A phenylalanine on a β-strand, with acidic, polar and aliphatic side chains nearby, marks this site on endoribonuclease YbeY from Pseudomonadota. The binder is a 69-residue miniprotein that meets the site with its second and third helices. Every structure and binding change here is computed, not observed.

Target: MLCMIVYDIEIKSKKWVAEKNIEHFIELVLNKIIAQTLLKKYLKKTNLLQINISLLSDQQIKKINQKYRKKNKATNVLSFANLDEKEINLLGLEKVINNLSNLILGEIVLGYETIKKEAKQANKNFNDHLTHMLVHAVLHLLGYDHEQDDMAEIMEKFEIKILKKFDIANPYLLIDKLN

Starting binder: GESAVLNDLARGDRKARIRAYRVLRDELGPREAARIVQLYDRFRANPDRYGFDPARPAFTIDQLRRLVR

Structure prediction before any mutation:
Amino acid sequence: MLCMIVYDIEIKSKKWVAEKNIEHFIELVLNKIIAQTLLKKYLKKTNLLQINISLLSDQQIKKINQKYRKKNKATNVLSFANLDEKEINLLGLEKVINNLSNLILGEIVLGYETIKKEAKQANKNFNDHLTHMLVHAVLHLLGYDHEQDDMAEIMEKFEIKILKKFDIANPYLLIDKLN
Amino acid sequence: GESAVLNDLARGDRKARIRAYRVLRDELGPREAARIVQLYDRFRANPDRYGFDPARPAFTIDQLRRLVR
């Protein structure tokens, strides 16, 4: 592997200490996610890839959500992509990233209490739900978008494919499967 | 301060680069912070092309914001 990968993980809430080896777990999960995306070709070059991760409380992520999204509420994950979505749509993701020798992909912001509550409500262990949040966030950083129905379906199918590599069941089945 | 952030960007190692990103992120937001850090990566890679002198900051943070907008 020729690419240097930097995960800048900042623990801003001590609530995350409840999760043993959380930084190492996130790094291992992100490595596996990246290998399932077009970034795997980027990893074969002498480049620097950086992803920034902030581990927040619900109160902290609520402030971020208000500041940048004008929503005064906590949420599970926020993604702040560095890549230009219009450029990706015009040129394709591979061409956009191949022109970059050093790439900061963006920032992933995680809200602890919301993630933990959602995992419990869905009868999932915390690590599996967190893995789904990280898959979702990385795909957003790569320019996948779910604002339109056709784009959401493409993104969800890719999430399902990646989650299968972690032996995590399709998180969208409950909505679509009543029989 | 601003001087410390600019020195970290111009001359710092990887740890200083992360430190600068975090300060810029908290002041400007993640997108502008990432773009400013990458701009300095470009300056450092080709200093003669950009007239970049790591010992003398050429830009204020406000000017950098406008350049990466």
């Amino acid at each position: 592997m020729l690419c240097m990968i930097v995960y800048d993980i900042e623990i801003k809430s001590k609530k995350w200490v409840a999760e043993k080896n959380i930084e190492h777990f996130i790094e291992l999960v992100l490595n596996k996610i990246i290998a399932q995306t077009l970034l795997k070709k980027y990893l074969k070059k002498t480049n620097l890839l950086q992803i920034n991760i902030s581990l927040l409380s619900d109160q902290q992520i609520k402030k971020i959500n208000q500041k940048y999204r004008k929503k005064n509420k906590a949420t599970n994950v926020l993604s702040f992509a560095n890549l230009d979505e219009k450029e990706i749509n015009l040129l394709g993701l591979e061409k956009v990233i191949n022109n970059l020798s050093n790439l900061i992909l963006g920032e992933i912001v995680l809200g602890y209490e919301t993630i933990k509550k959602e995992a419990k409500q869905a009868n999932k262990n915390f690590n599996d739900h967190l893995t789904h949040m990280l898959v979702h966030a990385v795909l957003h950083l790569l320019g996948y978008d779910h604002e339109q129905d056709d784009m959401a379906e493409i993104m969800e199918k890719f999430e399902i494919k990646i989650l299968k590599k972690f032996d995590i069941a399709n998180p969208y089945l409950l909505i679509d499967k009543l029989n | 301060g601003e001087s410390a952030v600019l020195n970290d960007l111009a001359r710092g190692d990887r740890k200083a680069r992360i430190r600068a990103y975090r300060v810029l992120r908290d002041e400007l937001g993640p997108r502008e912070a990432a773009r400013i850090v990458q701009l300095y990566d470009r300056f450092r890679a080709n200093p003669d092309r950009y007239g970049f002198d790591p010992a003398r900051p050429a830009f204020t943070i406000d000017q950098l914001r406008r350049l990466v907008r």

## Proline 30

Would P30L make predicted binding worse or better? Far worse. The binder's P30, at the start of helix 3, rests against the target's F80, while the leucine mutant has no reliable pose. Proline is compact and suits a helix's first turn, so leucine may upset both fit and backbone shape.

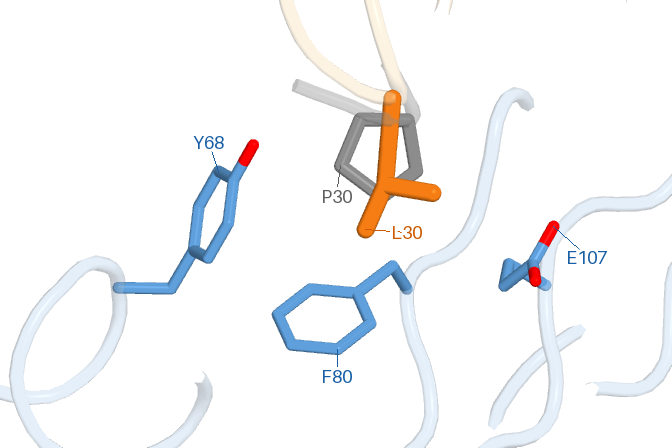
P30L near the target's Y68, F80 and E107, with the old side chain gray, the new one orange and target residues blue. Only one of the repeated predictions is pictured each time, with dashes for its possible hydrogen bonds; the text counts only contacts that most of the models share.

## Isoleucine 18

True or false: does I18L leave predicted binding almost unchanged? False; it deteriorates. Both side chains lie against the target's D8 from helix 2, so the contacts do not explain the loss. Isoleucine's branching may simply fit better.

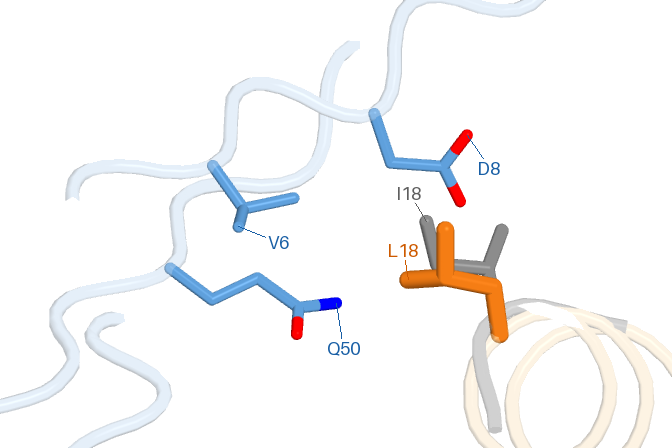
I18L near the target's V6, D8 and Q50.

## Alanine 55

How does predicted affinity change with A55E? It rises. Neither residue at this loop position keeps a contact with the target. The binder's Y21 gains packing against the target's E107, but any link to the substitution is unclear. A55E is carried forward.

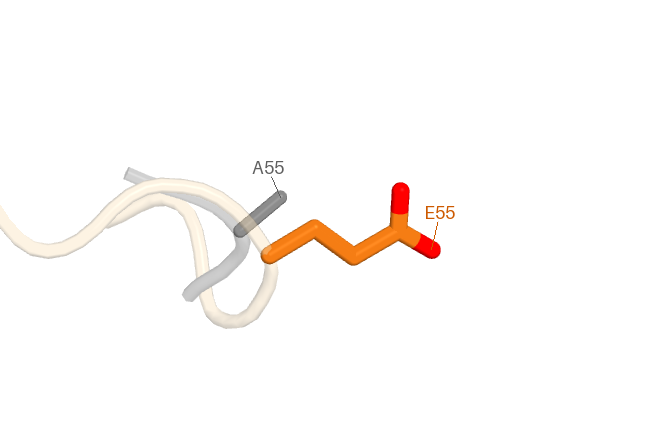
A55E, with no target residue close enough to draw.

## Leucine 28

Will L28M let the binder engage more strongly? No, far less strongly, the model predicts. Both residues, at the end of helix 2, only graze the target's Y68. Packing against the target's E107 passes from the binder's Y21 to its P30, hinting that flexible methionine shifts how the helices sit.

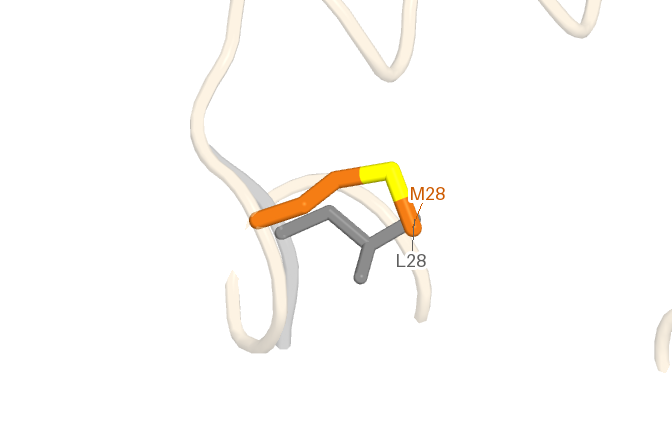
L28M, with no target residue close enough to draw.

## Arginine 25

Does R25A compromise predicted binding? Yes, severely. From helix 2, R25 forms salt bridges with the target's E10 and E107, despite the like charge of the target's K12 nearby. Alanine has neither the reach nor the charge for this, which probably explains why the mutant cannot be placed with confidence.

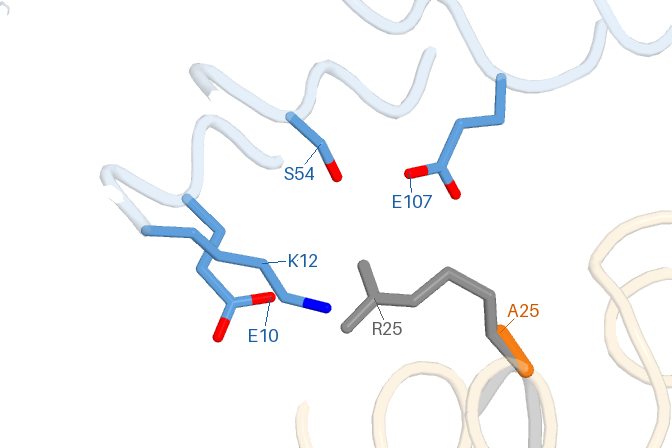
R25A laid onto the earlier design's pose, near the target's E10, K12, S54 and E107.

## Aspartate 41

Would D41E weaken or strengthen modelled binding? It weakens it greatly. D41, on helix 3, lies against the target's N102 and hydrogen-bonds to it. Glutamate keeps the charge but carries it farther out, perhaps spoiling that geometry, and no dependable pose emerges.

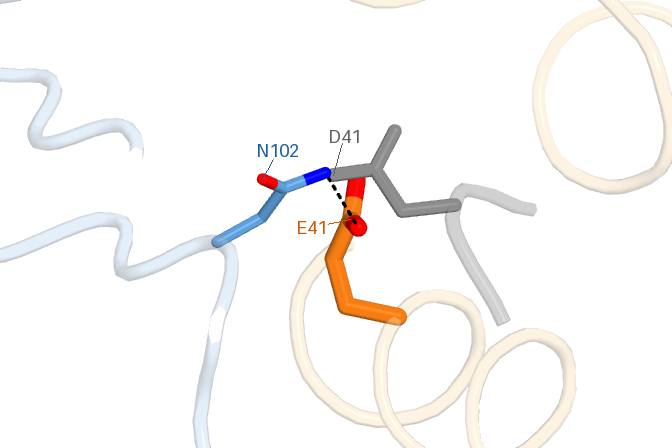
D41E near the target's N102.

## Arginine 35

Is it true that R35K changes predicted binding very little? No; it deteriorates sharply. R35, on helix 3, hydrogen-bonds to the target's N82, including its backbone. The lysine mutant's placement is uncertain, suggesting that positive charge alone cannot replace arginine's longer reach and broad hydrogen-bonding tip.

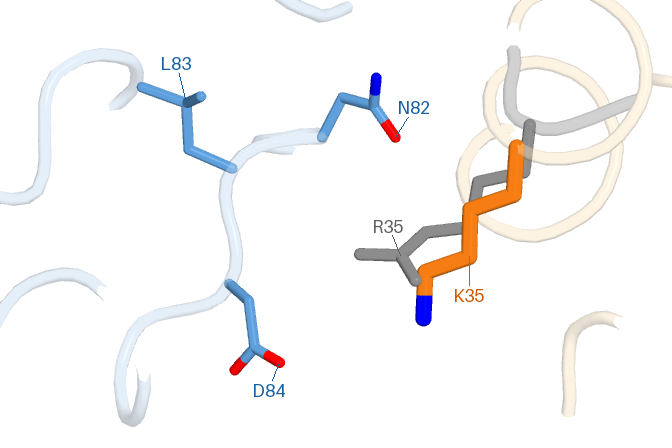
R35K near the target's N82, L83 and D84.

## Position 35 and isoleucine

What happens to predicted affinity with R35I? It falls steeply. Isoleucine's short, nonpolar side chain cannot supply arginine's hydrogen bonds to the target's N82, a likely reason the model again settles on no convincing arrangement.

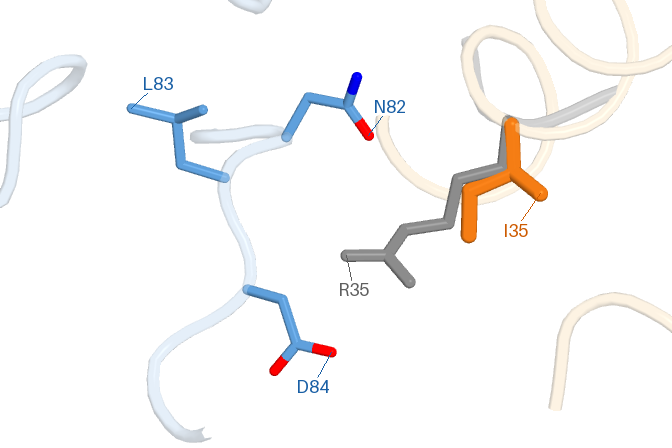
R35I laid onto the earlier design's pose, near the target's N82, L83 and D84.

## Position 41 and leucine

Will D41L give a stronger predicted hold on the target? Yes. Leucine gives up aspartate's hydrogen bond to the target's N102 but still packs against it, and also reaches L48 and I104. Elsewhere, the binder's R17, P30 and Q38 gain packing against the target's L48, Y68 and L103, respectively.

This patch apparently prefers a hydrophobic partner to a carboxylate, which also fits the glutamate result. D41L joins A55E in the best design so far.

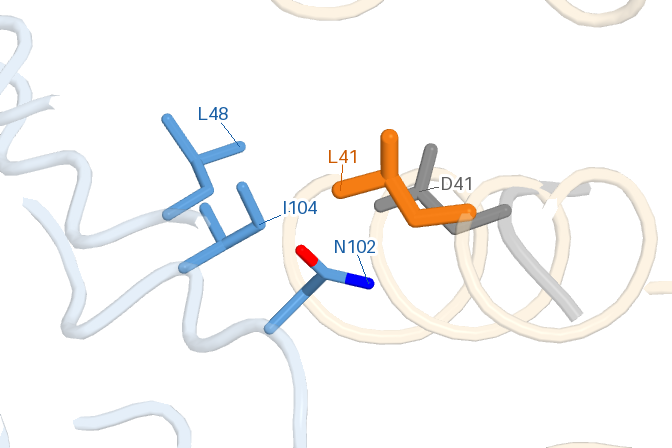
D41L near the target's L48, N102 and I104.

## Glycine 29

Is binding expected to suffer with G29L? Yes, badly. G29 forms the turn between helices 2 and 3 and just brushes the target's Y68. With leucine the pose is in doubt. Glycine allows backbone angles that other residues resist, so leucine may strain the turn or crowd the tyrosine.

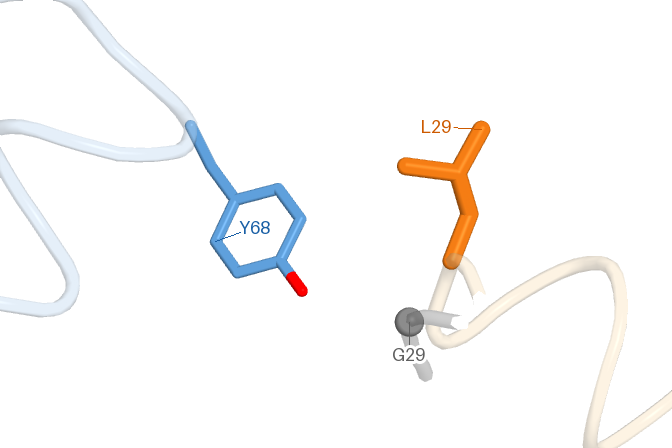
G29L laid onto the earlier design's pose, near the target's Y68.

## Arginine 22

Would R22D make the binder better or worse in the model? Much worse. R22, on helix 2, forms salt bridges with the target's D8 and E10 and lies along E10. Aspartate presumably turns that attraction into repulsion, and the mutant finds no trustworthy pose.

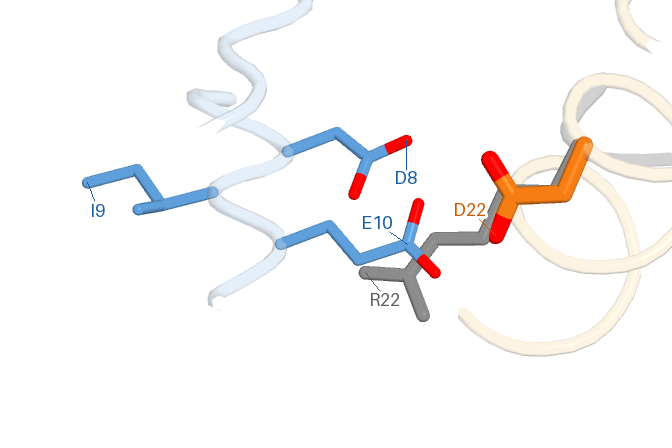
R22D laid onto the earlier design's pose, near the target's D8, I9 and E10.

## Arginine 17

True or false: is predicted binding about the same after R17E? False; it deteriorates greatly. R17, on helix 2, packs against the target's L48 and hydrogen-bonds to Q50, whereas glutamate holds no lasting contact.

The binder's Q38 also loses its packing with the target's L103, and its L41 with I104. A new salt bridge from the binder's R31 to the target's D84 evidently does not make up for these losses.

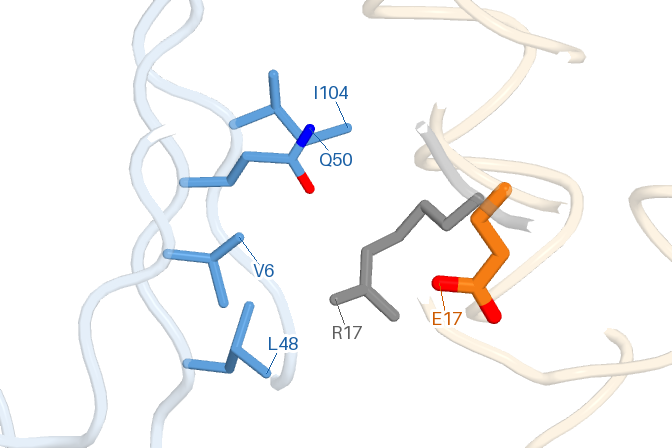
R17E near the target's V6, L48, Q50 and I104.

## Position 35 and leucine

Which way does R35L move predicted affinity? Far down. In the best design so far, R35 hydrogen-bonds to the backbone of the target's N82. Leucine's side chain cannot, and the mutant's pose is unreliable. Leucine suits helices well, so the lost bond seems a likelier cause than a weakened helix.

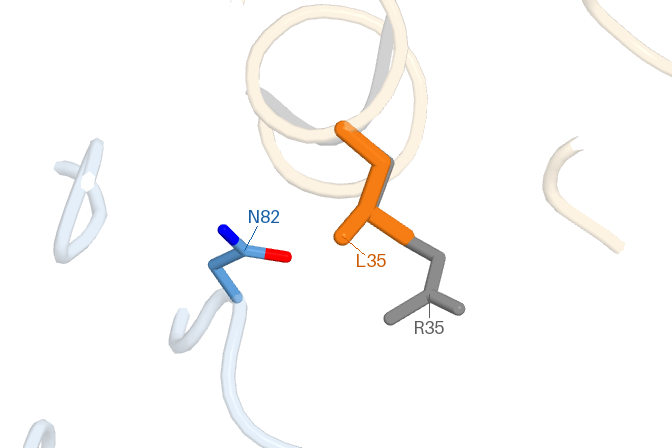
R35L laid onto the earlier design's pose, near the target's N82.

## Arginine 14

Will R14A make the modelled interaction stronger? Yes. R14, early in helix 2, packs against the target's V6, which alanine scarcely reaches. The binder's Q38 gains packing with the target's N102, while its R17 loses packing with L48.

These contacts offer no clear explanation, though removing a bulky, charged group beside a valine may let the helices settle. R14A is kept, alongside D41L and A55E.

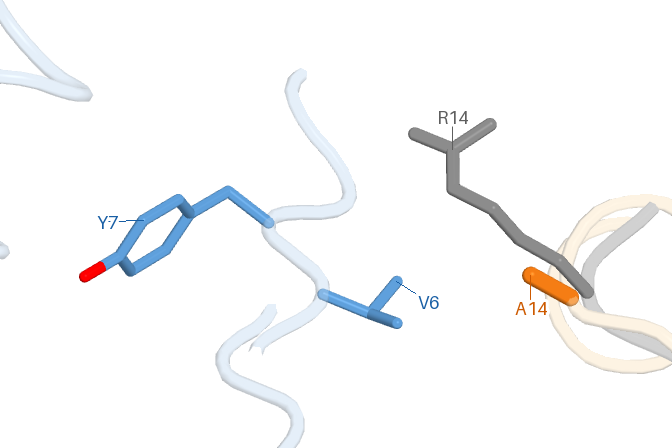
R14A near the target's V6 and Y7.

## Leucine 41

Does L41D, restoring the starting residue, compromise predicted binding? Yes, heavily. Aspartate regains the hydrogen bond to the target's N102 but loses leucine's packing with L48 and I104. The binder's Q38 also stops packing against N102, while its P30 picks up the target's E107. Nonpolar contact again appears to be worth more here than the hydrogen bond.

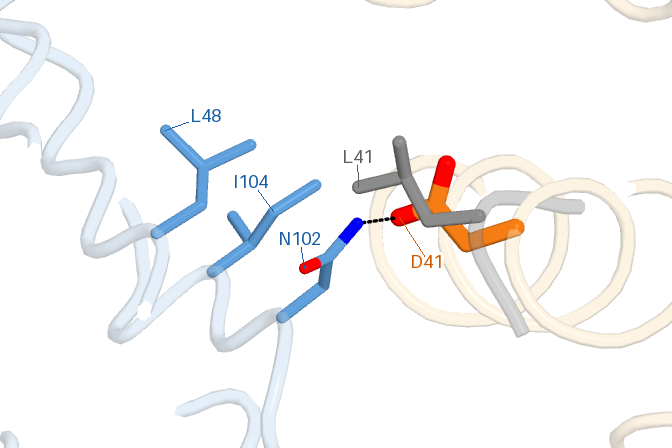
L41D near the target's L48, N102 and I104.

## What the target wants

The best design overall carries R14A, D41L and A55E. It is predicted to bind far better than the starting design, with a confidently modelled interface.

Final binder: GESAVLNDLARGDAKARIRAYRVLRDELGPREAARIVQLYLRFRANPDRYGFDPERPAFTIDQLRRLVR

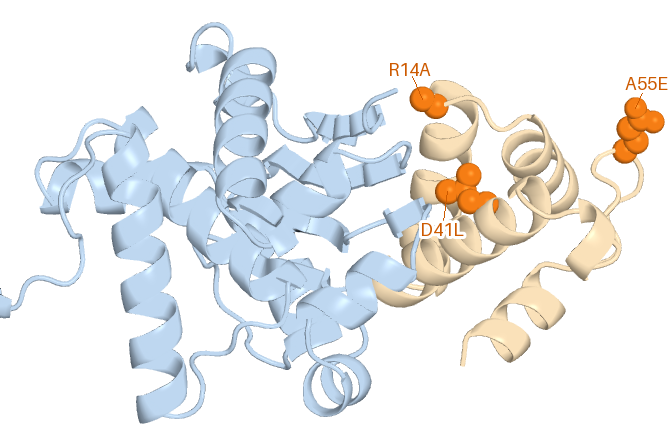
The final complex, with the target pale blue, the binder pale orange and side chains that differ from the start as orange spheres.

On binder helix 2, the predictions favor long, positive side chains facing the target's acidic strands: R22 for D8 and E10, and R25 for E10 and E107. They also favor R17 for hydrogen bonding to the target's Q50, and isoleucine over leucine at position 18, against D8. The binder's Y21 meets N52 and E107, though no substitution tests it.

On helix 3, they favor P30 against the target's Y68 and F80, arginine at 35 for the backbone of N82, and hydrophobic leucine at 41 against L48, N102 and I104. The binder's A34, V37 and Q38, also untested, complete the contact around the target's I104. Alanine at binder position 14 and glutamate at 55 are preferred for less certain reasons.

The predictions argue against acidic residues at binder positions 17, 22 and 41, against trimming R25, and against disturbing the turn formed by L28, G29 and P30. Even chemically similar replacements, such as lysine for R35, can carry a large predicted cost.